The target is a bacterial ferredoxin.

Target sequence: MSTTMSPEMKQCLANCMECHRICTETAAHVLHGGHVHSEAKHLIALLDCAQICGLHADFMARRSPHHTHLAKECAEICNACADLCEEHADPDGEMAACAKACRTCAQTCMAMSH

Starting binder: MSEREEGHLESAEVFLRMASNYAAYAQNSDLSPSLRREFLKAAEKKLKVALGHLREYRRERRERLRRER

Folding the sequences together gives this model.
């Protein structure tokens, strides 16, 4: 018998993995930019988001996601990260892309939390 | 174990792992003292969240076992 995840759960997992990747890359960019002291709050938000998204995806793959308590916390962290990315918009659009990935992940995570 | 108890253990695991990662990040020799301090503060904050979940797990478990007597 197939034990495949629902389309909604698969989408949430994919969004969490994409958000994890983009937040990790963006955090590296912030760290490399040489002004990390003034952006420490943003860097911490990016790392929080990257970590919880990766762990949430891991738990969805290992456990039944119908009762995971991480989805709400993941959504909250992702929205906080998106807020800061929007405040730090850049000409290359990297922060806008990160904010969009975080908002998309937060939306699917919030849908999973009930 | 109830679903609420399971959720508390899951959250505790997540925040403990996040705290561990911030402590590891703080080991980087190239960090400024102020950024190292921020990573250590982040680690402490995650530890407090994890501890809160462990305390809630224990409270929920005691209450459930009392009801089951």

Every structure and binding outcome here comes from computational prediction, and none has been measured in an assay.

## Candidate 1

With G7A, E13R and S34P, binding is expected to fall sharply relative to the starting design. Binder Gly7 originally grazes target His69, Glu13 rests against target Phe59, and Ser34 has no stable partner. Arg13 could bring positive charge near target Arg62, but the variant has no reliable bound structure in which to check that.

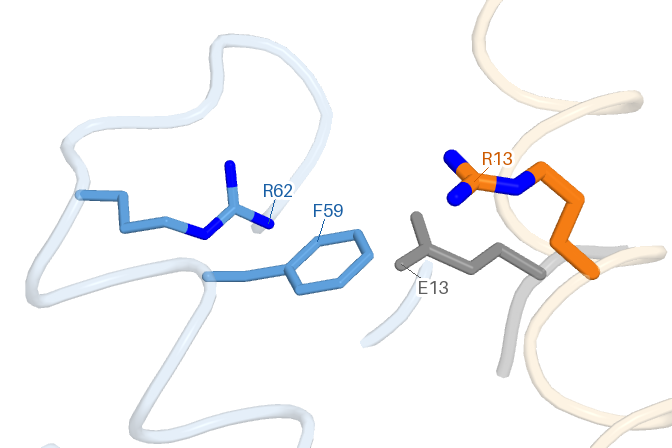
E13R near target Phe59 and Arg62, with the old side chain gray, the new one orange and target residues blue. Here and below, any dashes link polar atoms that lie close in one sampled model; some don't hold up in repeat predictions, and the text doesn't count them.

## Candidate 2

Under E3R, G7Q and L65R, predicted affinity moves downward. Binder Gln7 now lies against target His69, but Arg3 loses the hydrogen bond Glu3 made to that residue's backbone, and position 65 stays out of contact. Binder Ser11 and His53 also lose their hydrogen bonds to target Glu73, so the added packing may come at the expense of polar contacts.

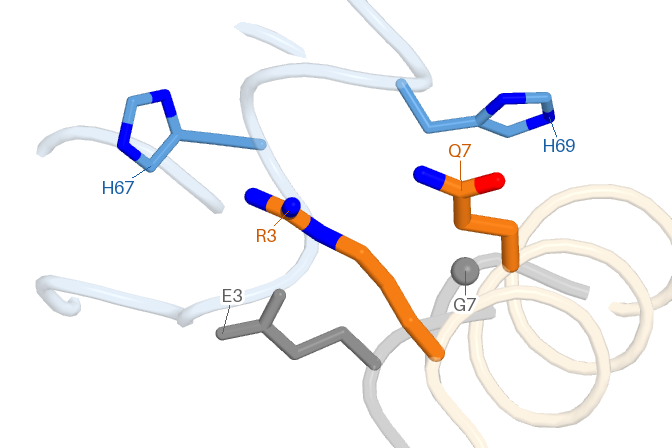
G7Q and E3R beside target His67 and His69.

## Candidate 3

Applied to the starting design, S11N and K46H strongly disfavor modelled binding. Binder Ser11 had a hydrogen bond to target Glu73, and Lys46 a salt bridge to target Asp48. Asparagine needs more room than serine, and histidine is shorter than lysine and mostly neutral. Either could matter, though no dependable pose emerges.

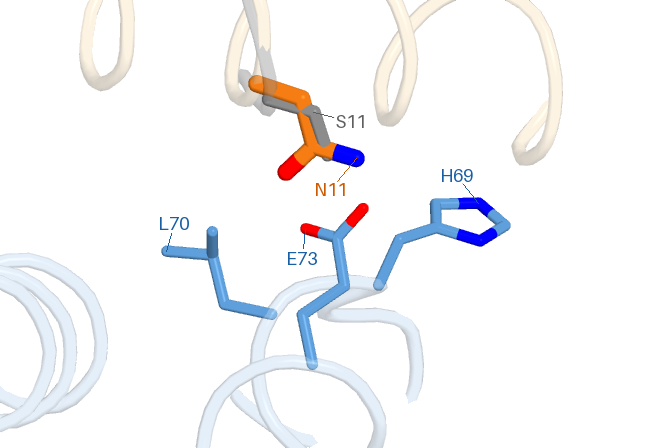
S11N laid onto the earlier pose, with target His69, Leu70 and Glu73.

## Candidate 4

The sequence containing E6D, G7I and E38M is predicted to bind far more loosely. Binder Glu6 had no lasting contact, Gly7 skimmed target His69, and Glu38 sat against target Ala40. A branched isoleucine might crowd the space glycine leaves, but the variant's placement is too uncertain to tell.

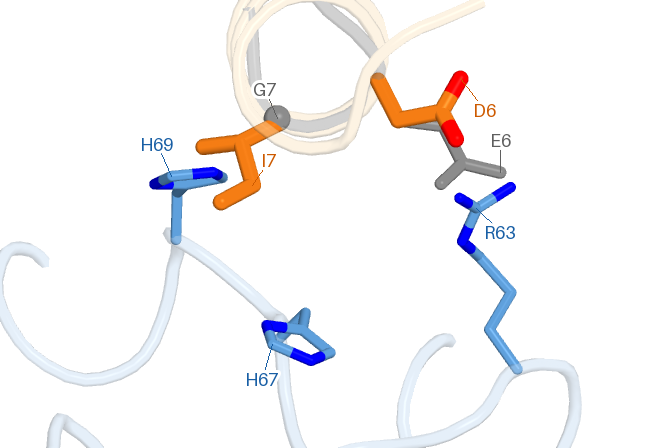
G7I and E6D laid onto the earlier pose, near target Arg63, His67 and His69.

## Candidate 5

Once E3K, E6R and R17Y are in, expected binding drops steeply, with no trustworthy complex. Binder Arg17 had lain on target Leu55, close to the like charge of target Arg62. Tyrosine removes that repulsion, but the other swaps reverse two charges on the binder's first helix, including Glu3, the partner of target His69. Their effects cannot be separated.

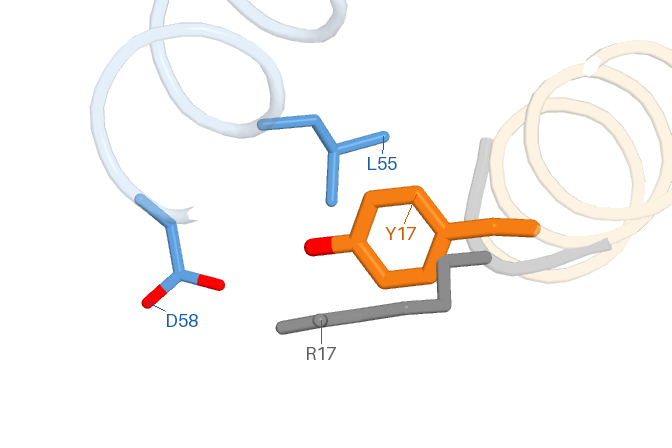
R17Y alongside target Leu55 and Asp58.

## Candidate 6

Under K45R, K46Y and L51R, computed affinity declines. Binder Tyr46 packs against target Asp48 and hydrogen-bonds to it, replacing lysine's salt bridge. Binder Arg45 only brushes target Ile44 and Asp48, while Arg51 finds no partner.

Elsewhere, binder Phe15 gains contact with target Ile52, but Ala42 leaves target Ile44, and Ser11 and His53 let go of target Glu73. Those losses plausibly outweigh the gains.

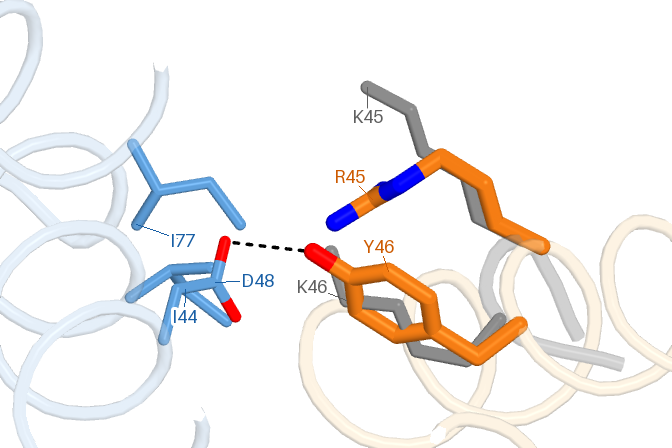
K46Y and K45R with target Ile44, Asp48 and Ile77.

## Candidate 7

E3F with E38Q weighs heavily against predicted binding. Both swaps remove a negative charge from the binder, one beside target His69 and the other against target Ala40. The variant cannot be placed with confidence, and these old contacts do not explain so large a drop.

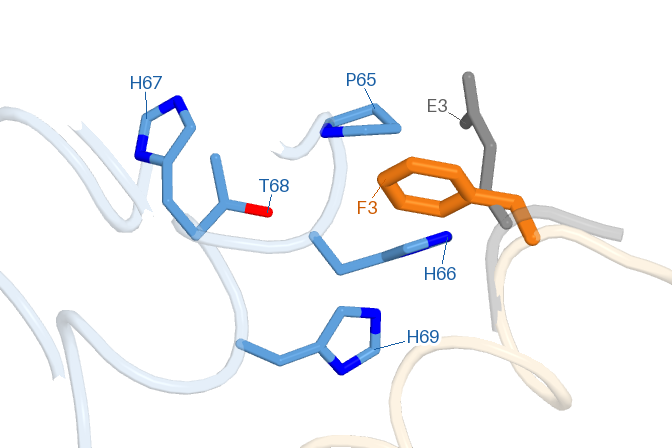
E3F by the target stretch from Pro65 to His69.

## Candidate 8

The sequence carrying E10W, R17M and E38S is modelled as binding much more loosely, without a convincing pose. Binder Glu10 had a salt bridge to target Arg63, which bulky, neutral tryptophan cannot make. That is one possible cause, but the binder's contacts from position 17 to target Leu55 and from 38 to target Ala40 could also suffer.

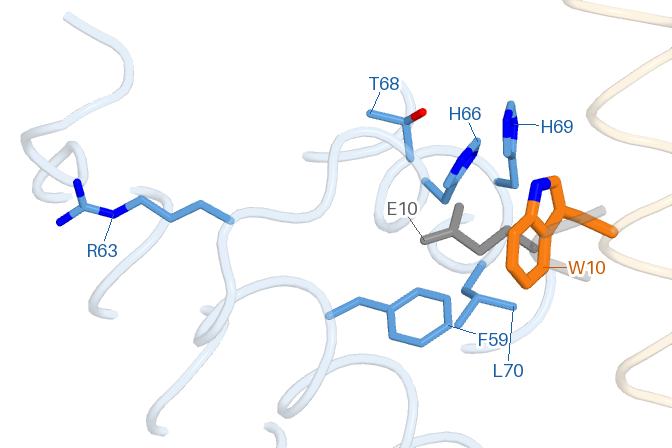
E10W near target Phe59, Arg63, His66 and Leu70.

## Candidate 9

With R4D, V14A and V49R, binding is expected to rise greatly. Binder Arg4 and Val49 had no steady partners. Now Asp4 packs and hydrogen-bonds with target His69, and Arg49 forms a salt bridge with target Glu73. Binder Ala14 keeps only target Leu55 from valine's contacts with Ile52, Leu55, Phe59 and Leu70.

Around them, binder His8 meets target His69, Phe15 reaches target Ile52, and Ser11 trades target Glu73 for the backbone of Leu70, while Asn21 loses its packing on target Gln51. The smaller alanine may let the helix settle differently while arginine supplies a complementary charge, though no swap is isolated. All three carry forward as the best design so far.

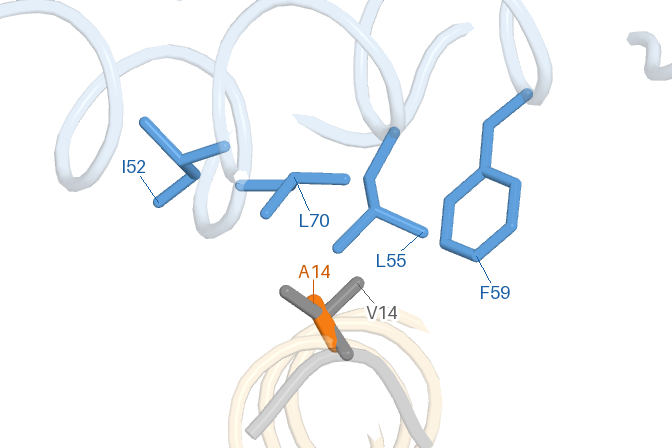
V14A facing target Ile52, Leu55, Phe59 and Leu70.

## Candidate 10

Under E10Q, E13R and Y22F, predicted affinity falls far below the best design so far. Binder Glu10 and Glu13 both lay against target Phe59. Binder Tyr22 packed on target Ile44 and Leu47 within a hydrogen-bond network involving Ile44, Asp48 and Gln51. Phenylalanine keeps the ring but lacks the hydroxyl, a plausible cost, although no reliable structure confirms it.

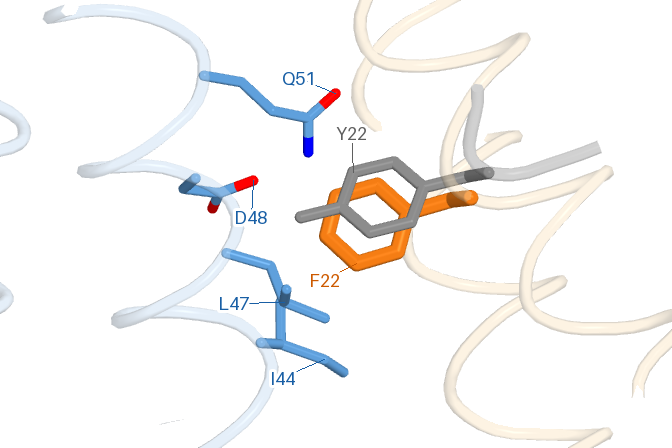
Y22F among target Ile44, Leu47, Asp48 and Gln51.

## Candidate 11

Applied to the best design so far, A14F and M18V strongly disfavor computed binding. Binder Ala14 sat against target Leu55, while Met18 spanned target Asp48, Gln51 and Ile52. Phenylalanine may overfill the first site, and valine may fall short in the second. With the pose unresolved, both remain inferences.

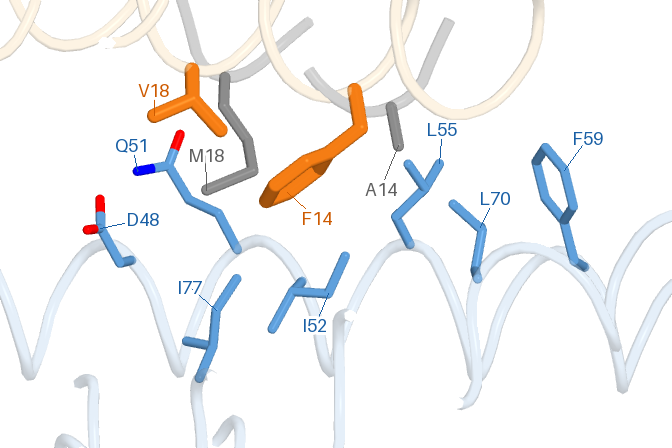
A14F and M18V opposite target Asp48, Gln51, Ile52 and Leu55.

## Candidate 12

The sequence with G7S and L35I is expected to bind more loosely. Binder Ser7 packs against target His69 and Ile35 against target Val36, where the old residues made only glancing contact. However, binder Asp4 loses its packing on His69, so the extra bulk at position 7 may simply displace an existing contact.

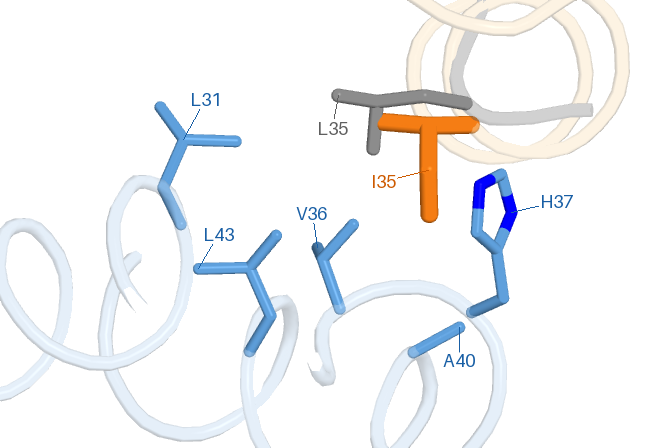
L35I near target Leu31, Val36 and Leu43.

## Candidate 13

Once E38A and R49V are made, predicted binding decreases markedly. Binder position 38 no longer touches target Ala40, and returning position 49 to valine removes the salt bridge to target Glu73. Binder Asp4 also loses its hydrogen bond to target His69. The missing charge pair is an appealing explanation, but two swaps are involved.

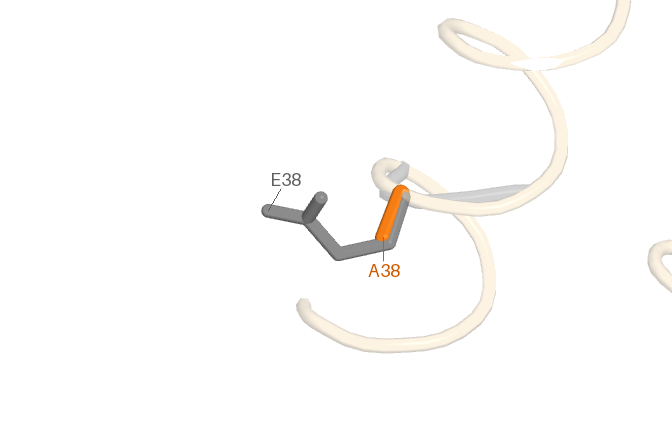
E38A with the old binder laid onto the new pose and no target residue close enough to draw.

## Candidate 14

Under H8Y, E13Y and K46R, modelled affinity drops a long way, and no credible pose remains. Tyrosines replace the binder residues resting on target His69 and Phe59, possibly crowding both. Binder Arg46 keeps the charge that paired with target Asp48, but its broader tip may not fit as lysine's does.

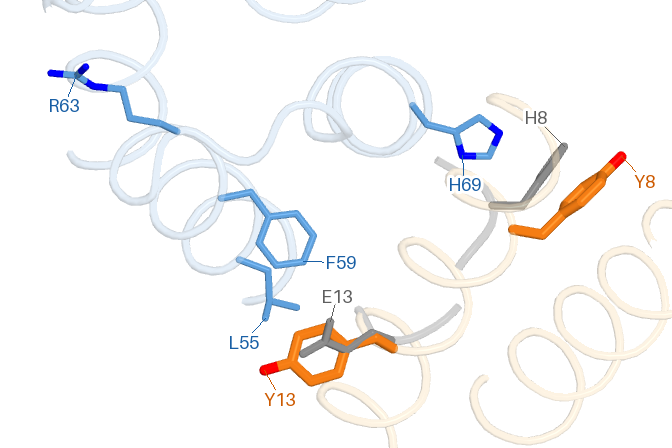
E13Y and H8Y with target Leu55, Phe59, Arg63 and His69.

## Candidate 15

A23V together with E38A favors predicted binding. Binder position 23 stays clear of the target, and Ala38 only skims target Ala40 and Ile44, where glutamate had packed on Ala40. Binder Lys46 adds packing to its salt bridge with target Asp48. These small shifts do not clearly explain the gain.

Both swaps carry forward into the best design so far. Since E38A also appears here, losing binder Arg49 looks the likelier problem in candidate 13.

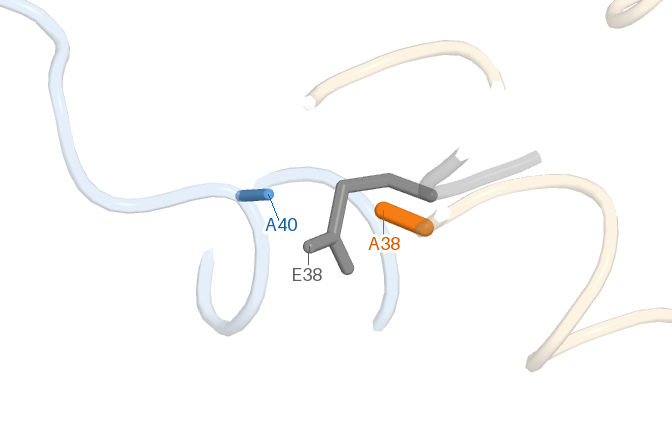
E38A next to target Ala40.

## Candidate 16

The sequence containing L35V and A38I is predicted to bind less tightly, and in a different pose. Binder Leu35 had grazed target Leu31 and Leu43, whereas Val35 brushes target Thr24, Glu25 and Ala28. Binder Ile38 loses alanine's light contacts altogether. Both new side chains branch near the backbone, which may suit this end of the helix poorly.

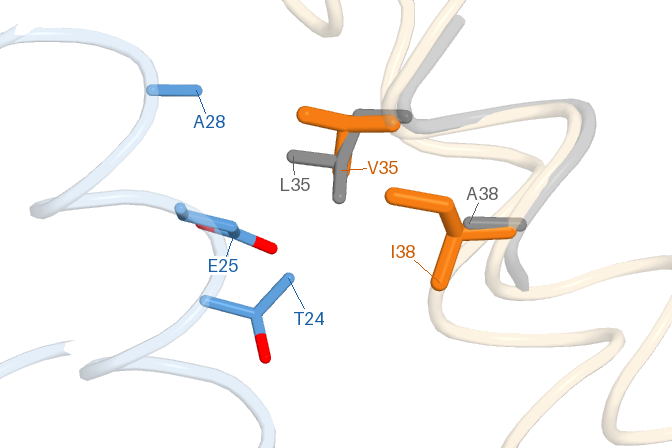
L35V and A38I near target Thr24, Glu25 and Ala28, with the old binder laid onto the new pose.

## Candidate 17

With E13R, A14V and R66E, expected binding decreases substantially. Binder Arg13 loses glutamate's contact with target Phe59, and position 66 stays uninvolved. Binder Ala14 by now touches target Leu70, and valine adds Leu55.

Binder Tyr22 and Tyr25 gain packing on target Asp48 and Leu47 respectively, and Arg17 escapes the nearby charge of target Arg62. Yet binder His8 leaves target His69, and Ser11 loses its backbone bond to target Leu70. Both contacts arrived in the candidate that introduced Ala14, hinting that a small residue there helps, although Arg13 could also be responsible.

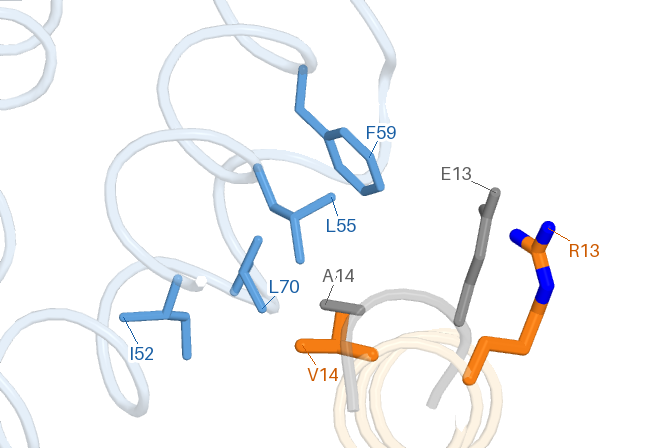
A14V and E13R with target Ile52, Leu55, Phe59 and Leu70.

## Candidate 18

Under F15L and K46R, computed affinity moves sharply downward, leaving no dependable complex. Binder Phe15 had covered target Ile52, Glu73 and Ile77, a span leucine may not fill. The other swap again alters the binder lysine fitted against target Asp48, so neither can be singled out.

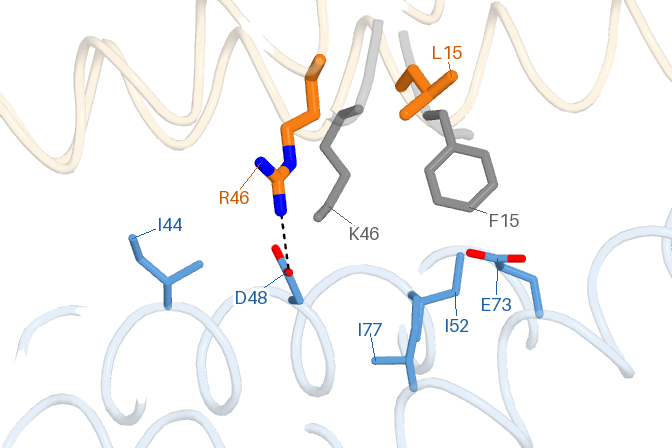
F15L and K46R facing target Ile44, Asp48, Ile52, Glu73 and Ile77.

## Candidate 19

Applied to the best design so far, G7A, E13A and K46R strongly disfavor modelled binding, and the pose is uncertain. Binder Gly7 had skimmed target His66 and His69, Glu13 lay on target Phe59, and Lys46 paired with target Asp48. Every candidate with K46R fares much worse, suggesting that charge alone is insufficient, though the swap is never tested by itself.

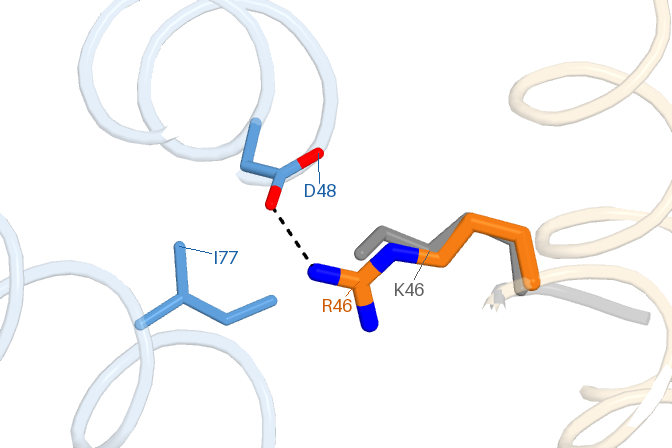
K46R beside target Asp48 and Ile77.

## What the predictions favor

The overall best is candidate 15, carrying R4D, V14A, A23V, E38A and V49R. It is predicted to bind far better than the starting design, with a confidently modelled interface.

Final binder: MSEDEEGHLESAEAFLRMASNYVAYAQNSDLSPSLRRAFLKAAEKKLKRALGHLREYRRERRERLRRER

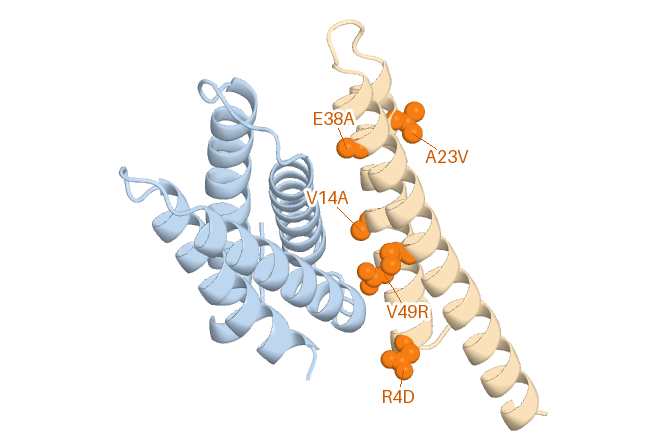
The final complex, with the target pale blue, the binder pale orange and side chains changed from the start as orange spheres.

The predictions favor a hydrophobic center with sizable side chains: binder Phe15 on target Ile52 and Ile77, Met18 along target Asp48, Gln51 and Ile52, and Phe39 on target Leu43, Ile44 and Leu47. Binder Tyr22 contributes both a ring and hydrogen bonding around target Ile44 and Asp48. Facing target Leu70, small residues are favored: alanine at binder position 14 and a hydrogen-bonding serine at 11.

The target's acidic residues call for positive or polar partners. Binder Lys46 pairs with target Asp48, Arg49 with target Glu73 and Glu76, and His53 hydrogen-bonds to Glu73. At the other edge, binder Glu10 and Glu13 lie on target Phe59, Glu3 and Glu6 meet target His66, and His8 engages target His69. Binder Asp4 is retained, though it has no steady contact in the final model.

The predictions argue against enlarging binder Gly7 or Ala14, replacing Glu13 or Lys46, removing the charge at 49, or trimming Phe15, Met18 and Tyr22. Because every candidate combines swaps, these are patterns across designs, and the cost of any single change remains uncertain.